Shaping a nanobody against a bacterial peptidase

An aspartate followed by threonine and glycine, the signature of aspartic peptidases, marks the site on this target, a bacterial Peptidase A2 domain-containing protein. The binder was a 112-residue nanobody. Every structure and every effect on binding here was predicted by computer, not measured.

Target sequence: MRDLAQFLHSHGYHEIQLTRSVVGHFHTRGTLNDREVEVLVDTGASCTCVAMSLVSELGLEHKEHEVSAGWAGGYLDQLVVEGANLRLGTFVPHPVSMAGLDFDQINAPLVAQGSAPVDIILGADVFDAHAAIIDCSAQCLFLR

Starting nanobody: EVQLVESGGGLVQAGGSLRLSCVASGITRGMSINAWYRQPPGNERDWVATIFSQLTNSADSVKGRFTVSRDNAKNTLYLQMNSLEPEDTATYYCWDFMRMIWGQGTLVTVSS

The two are predicted to dock like this:
Amino acid sequence: MRDLAQFLHSHGYHEIQLTRSVVGHFHTRGTLNDREVEVLVDTGASCTCVAMSLVSELGLEHKEHEVSAGWAGGYLDQLVVEGANLRLGTFVPHPVSMAGLDFDQINAPLVAQGSAPVDIILGADVFDAHAAIIDCSAQCLFLR
Amino acid sequence: EVQLVESGGGLVQAGGSLRLSCVASGITRGMSINAWYRQPPGNERDWVATIFSQLTNSADSVKGRFTVSRDNAKNTLYLQMNSLEPEDTATYYCWDFMRMIWGQGTLVTVSS
Repeated sequence: MRDLAQFLHSHGYHEIQLTRSVVGHFHTRGTLNDREVEVLVDTGASCTCVAMSLVSELGLEHKEHEVSAGWAGGYLDQLVVEGANLRLGTFVPHPVSMAGLDFDQINAPLVAQGSAPVDIILGADVFDAHAAIIDCSAQCLFLR
Repeated sequence: EVQLVESGGGLVQAGGSLRLSCVASGITRGMSINAWYRQPPGNERDWVATIFSQLTNSADSVKGRFTVSRDNAKNTLYLQMNSLEPEDTATYYCWDFMRMIWGQGTLVTVSS
């Protein structure tokens, strides 16, 4: 509670307020290269991802990445975005490579429910690097 | 290493039903965003349905006939296919969006 937050702040943690989406996921607002973004906080994601449409919109520097898994000759084209400046409230994570993926199939049902489309999925790479703590009852994410 | 394995495909008469399963192994953090795609013979891979938590979305061509679901305790994705048509003949693949991996596919053949 308030005592936990004070303790974590004294140990270098930044507090990031979360909201719950219509399906119970934690979201927050942030910026990517000063463009306001909707960030999904997903502990099930192994890496941080960015919507391909946002990569194009912002002209983000990227490299092509070929992914093949589970069967020969099958893959989904993706981009690896580097050097983009992510901010979460007052917290600036260490530089992280983000996988550029097509979010249309994720965002269509969210928008249909009245939610903003997700621009970024924050994943385990950031959580592990910054000793993440999620207080589900207080609806906040702590990163240091 | 995470692997996805589909099963449940086979030969079925038009109007019939099948339920496909996709079991994820090697998962340490659970499944998050998953989808079914299909590749008709000689054609490109087409999106079928996506599940994201409790939300689902399906291609117009299968809406009302196919239902995607997931059992998180079993790390298993399902596709319930009803009112099958010959046009549904394809190899069906499951996809894990966050891990960017495909399964090996399971063939569904719908005879007229």

Numbering runs sequentially along each chain, not by an antibody scheme. Each trial mutated the best design so far, called the reference.

Trial 1 made T50S in the binder's CDR2, with no reliable starting pose to show what the threonine touched. The change seemed to hurt predicted binding. The variant could not be placed confidently either, so contacts offered no explanation.

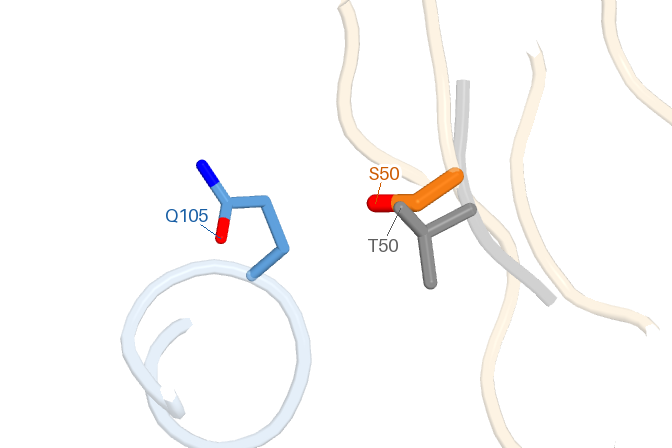
T50S near target Q105, with the old side chain gray, the new one orange and the target residue blue. These views use one predicted model apiece and draw its polar contacts as dashes; only those that persist from model to model count as bonds in the text.

Trial 2 made F52I, also in CDR2, where the phenylalanine's contacts were equally uncertain. The computed binding call was an improvement, and this became the reference. The nanobody now docked convincingly, with I52 against target H25 and L110. A smaller, branched hydrophobe may fit between them better than a ring.

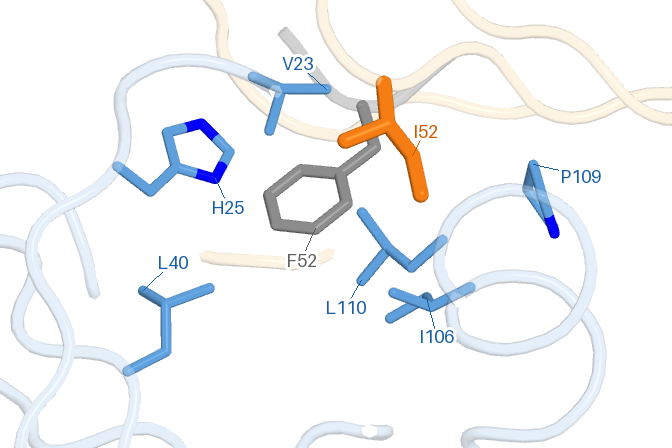
F52I among target V23, H25, I106 and L110.

Trial 3 made M98G in CDR3. The methionine lay against target D42, A45 and I121, and its backbone hydrogen-bonded to that of S46. As I read the prediction, this was a non-event for binding, and the reference stayed. Glycine kept the backbone bond, binder R99 gained a hydrogen bond to the target's G44 backbone, and binder F97 lost touch with target L101. The main chain may matter more here than the side chain.

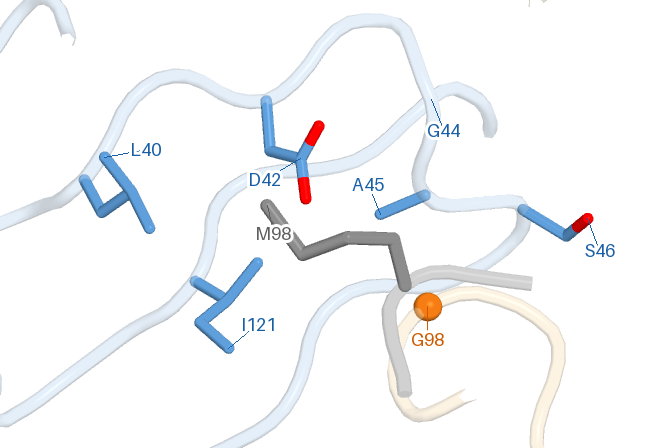
M98G beside target D42, A45, S46 and I121.

Trial 4 combined I52M+N57K+R99M. Binder I52 touched target H25 and L110, N57 rested on target P109, and the R99 backbone hydrogen-bonded to target S46. Predicted binding worsened sharply, and no reliable pose remained. Losing the isoleucine's fit is one possible cause, but the mutations were not separated.

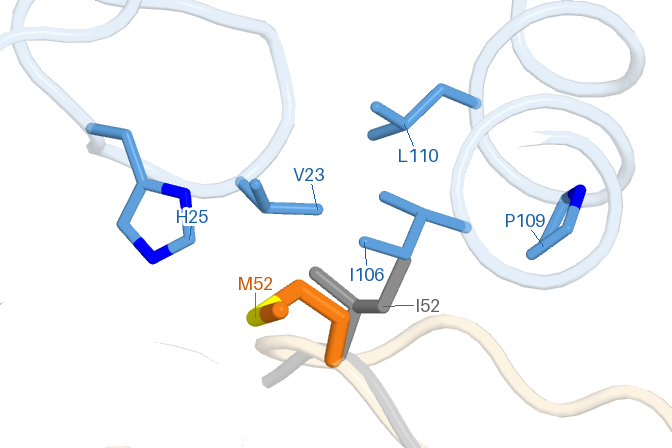
I52M overlaid on the earlier pose, near target H25, I106 and L110.

Trial 5 made T56R, at a CDR2 threonine that only grazed target P109. The change seemed to hurt modelled binding. The pose became uncertain, perhaps because a long, charged side chain disturbed the loop, though so faint a contact explains little.

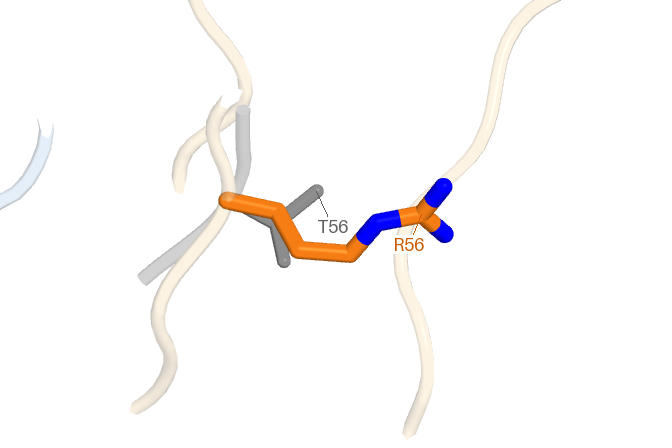
T56R overlaid on the earlier pose, with no target residue close enough to draw.

Trial 6 made S53G, at a CDR2 serine resting on target V23. The computed call was improved binding, and the mutation was kept. Glycine only brushed V23, so the gain may have come from backbone freedom rather than added contact.

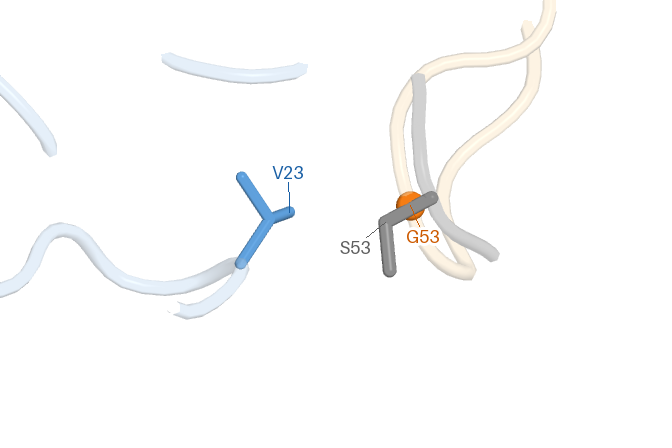
S53G beside target V23.

Trial 7 made N57A, shortening the CDR2 asparagine that lay on target P109. The way I see it, this was a large loss for predicted binding. Alanine still touched P109, so the contacts did not explain the drop. The polar amide presumably offered something a methyl group could not.

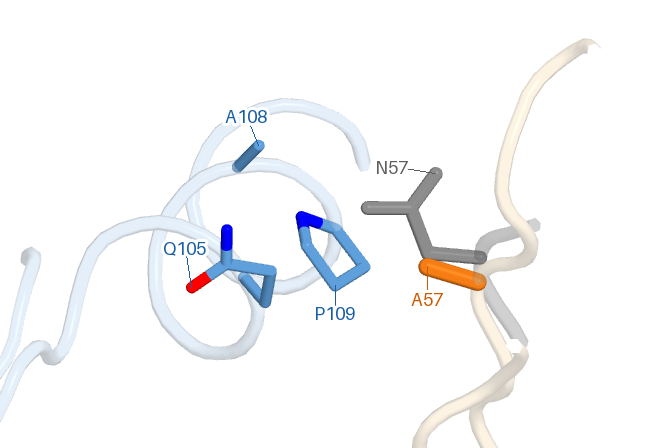
N57A near target Q105, A108 and P109.

Trial 8 made M31K in CDR1. The methionine leaned on target H25, and its backbone hydrogen-bonded to target D42. Modelled binding worsened greatly, leaving no dependable pose. Lysine is similarly long, but burying its charge against the histidine may have been costly.

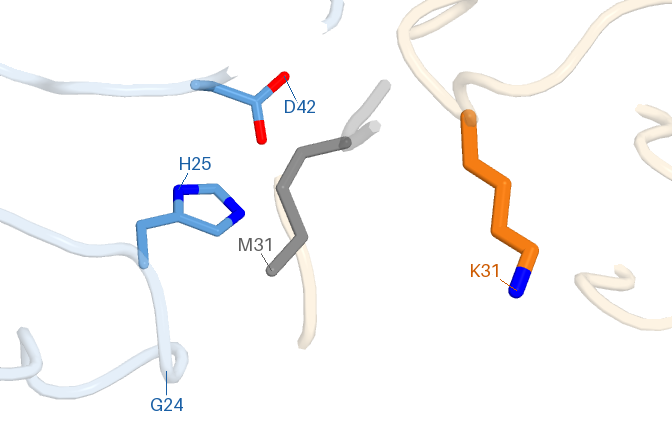
M31K overlaid on the earlier pose, near target G24, H25 and D42.

Trial 9 paired I33L+N57I. Binder I33, in CDR1, touched target H25 and I106, while binder N57 met target P109. The pair seemed to hurt predicted binding badly, and the docking became uncertain. Since alanine at 57 had also fared poorly, losing the asparagine could have been enough, leaving leucine's effect unknown.

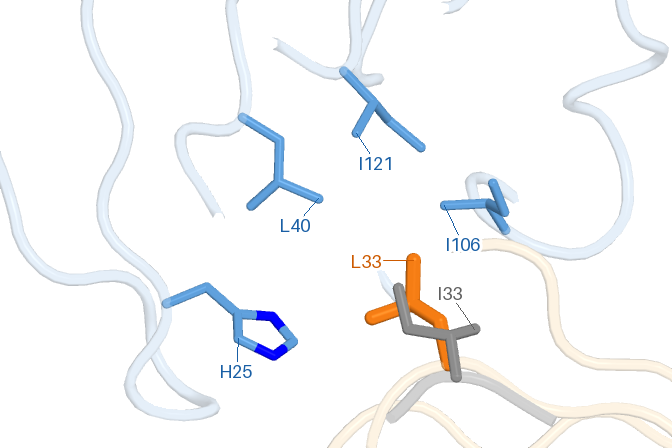
I33L among target H25, L40, I106 and I121.

Trial 10 paired G30P+M100I. The CDR1 glycine skimmed target D42, T43 and G44, and the CDR3 methionine touched target C47 and L101. The binding prediction improved, and both mutations entered the reference. Proline made no lasting target contact, while isoleucine sat against target C49 and L101. A stiffer CDR1, a snugger hydrophobic fit or both could be responsible.

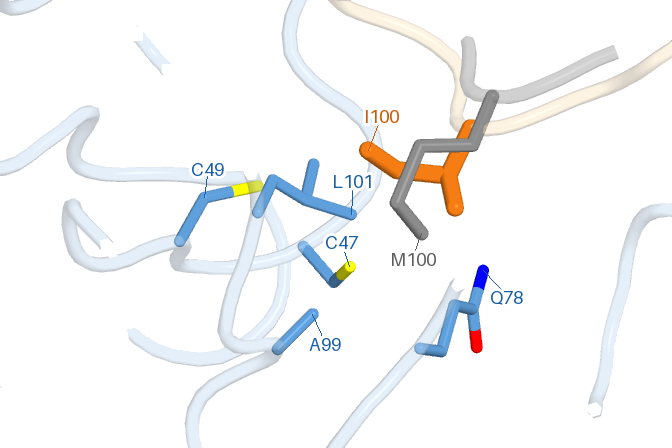
M100I near target C47, C49 and L101.

Trial 11 changed all three binder loops with R29D+T50S+F97Y. The arginine hydrogen-bonded to target T43 and touched G44, the threonine met target Q105, and the phenylalanine lay among target L101, D102, F103, I106 and I121. I read the result as a gain for predicted binding, and all three were carried forward.

Binder D29 kept the arginine's contacts, despite sitting near the like charge of target D42. Binder S50 and N57 both gained hydrogen bonds to the target's Q105 backbone, and the tyrosine rested on target F103 and I106. The new bonds may have helped, but no single mutation can take credit. T50S alone had hurt the starting design, so it either depended on context or was offset by its partners.

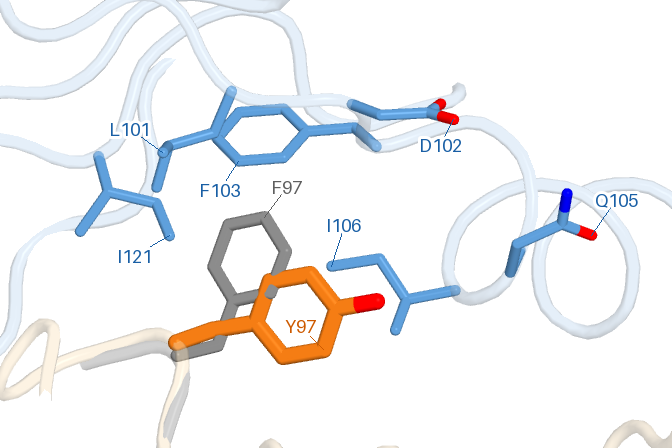
F97Y among target L101, F103, I106 and I121.

Trial 12 combined G53R+M98Y+R99S. Binder G53 brushed target V23 and H25, and binder R99 grazed target G44 and S46. The methionine touched target L40, D42 and A45 and held its backbone bond to S46. Predicted binding worsened steeply, with no trustworthy pose. Extra bulk at binder position 53 or 98 may have crowded the site.

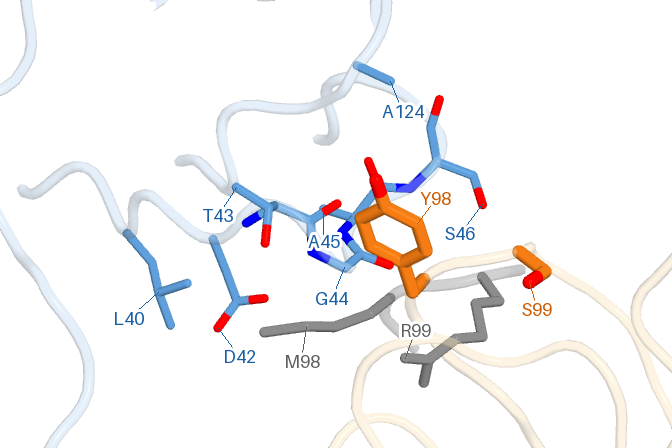
M98Y+R99S overlaid on the earlier pose, near target L40, D42, G44 and S46.

Trial 13 made L55T, at a CDR2 leucine nestled among target V23, P109, L110 and Q113. The change seemed to hurt computed binding severely, and the nanobody no longer settled into a clear position. Threonine was probably too short and polar for this largely hydrophobic patch.

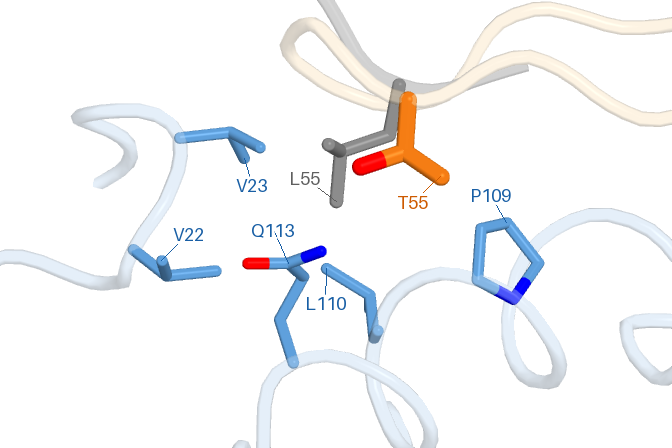
L55T overlaid on the earlier pose, among target V23, P109, L110 and Q113.

Trial 14 made I101D, at a CDR3 isoleucine with no consistent target contact. The computed call was much weaker binding, without a reliable pose. Interface contacts did not explain this, although a charge here might have unsettled the loop itself.

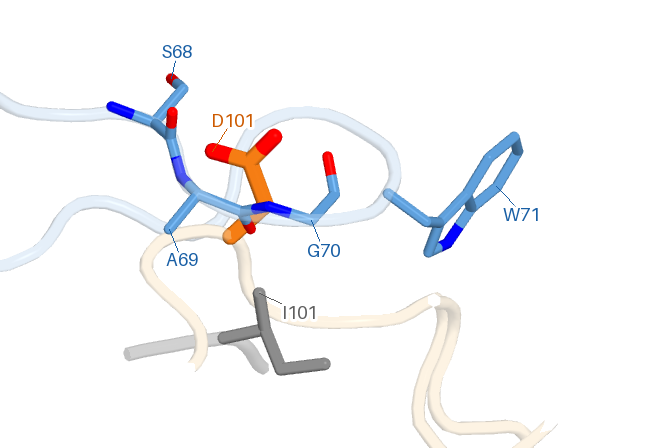
I101D overlaid on the earlier pose, near target S68, A69, G70 and W71.

Trial 15 combined D29R+I52F+L55A, the first two restoring starting residues. The aspartate contacted target T43 and G44 near D42, the isoleucine met target H25, I106 and L110, and the leucine covered target V23, P109, L110 and Q113. To my eye, this was a heavy loss for predicted binding. No convincing pose survived. Earlier single mutations point toward binder positions 52 and 55, though neither was isolated here.

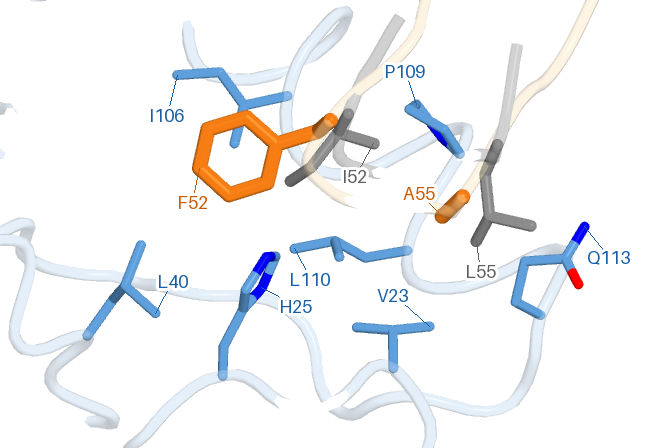
I52F+L55A near target V23, H25, I106, P109 and L110.

Trial 16 paired M98H+I100Q in CDR3. The methionine touched target L40, D42 and A45 and bonded to the S46 backbone, while the isoleucine lay against target C47, C49 and L101. Modelled binding worsened greatly, and the placement became unreliable. Because position 98 had tolerated glycine, polar glutamine on a hydrophobic surface is a likely suspect, but histidine could also have fitted poorly.

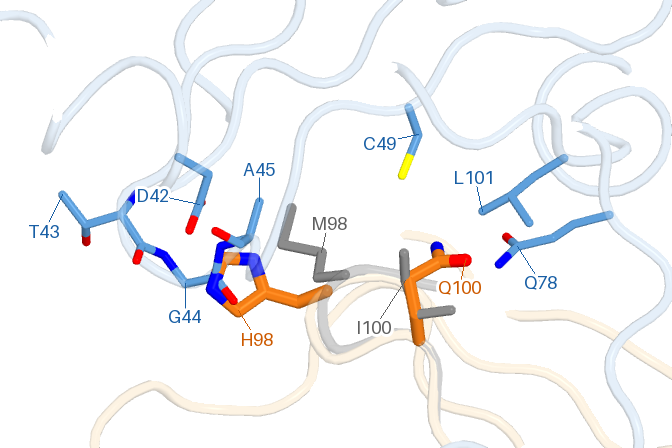
M98H+I100Q overlaid on the earlier pose, near target D42, A45, C49 and L101.

The best design overall came from trial 11 and carried R29D+G30P+T50S+F52I+S53G+F97Y+M100I. Its interface was confidently modelled, and its predicted binding was far better than the starting nanobody's.

Final nanobody: EVQLVESGGGLVQAGGSLRLSCVASGITDPMSINAWYRQPPGNERDWVASIIGQLTNSADSVKGRFTVSRDNAKNTLYLQMNSLEPEDTATYYCWDYMRIIWGQGTLVTVSS

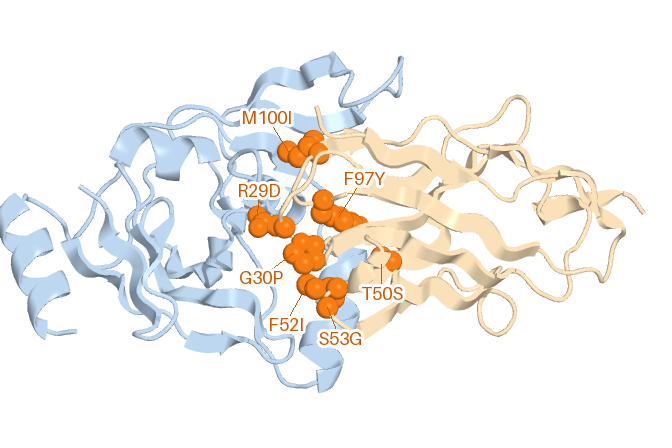
The final complex, with the target pale blue, the binder pale orange and side chains that differ from the start as orange spheres.

Against this target, the predictions favor well-fitted hydrophobic side chains. The clearest cases are binder I52 against target H25, I106 and L110, and binder L55 against target V23, P109 and L110. They also prefer methionine to lysine at binder position 31, glycine to serine at 53, and asparagine at 57, which joined binder S50 in bonding to the target's Q105 backbone.

In CDR3, the favored design used its backbone at 98 to bond with target S46, an aromatic ring at 97 against target F103 and I106, and an aliphatic side chain at 100 against target C47, C49 and L101. Binder I33, W47, W95 and W102 added packing, though they, like 97 and 100, were never tested alone. The predictions argue against lysine at binder position 31, arginine at 56, aspartate at 101, a short polar residue at 55, and giving up the amide at 57.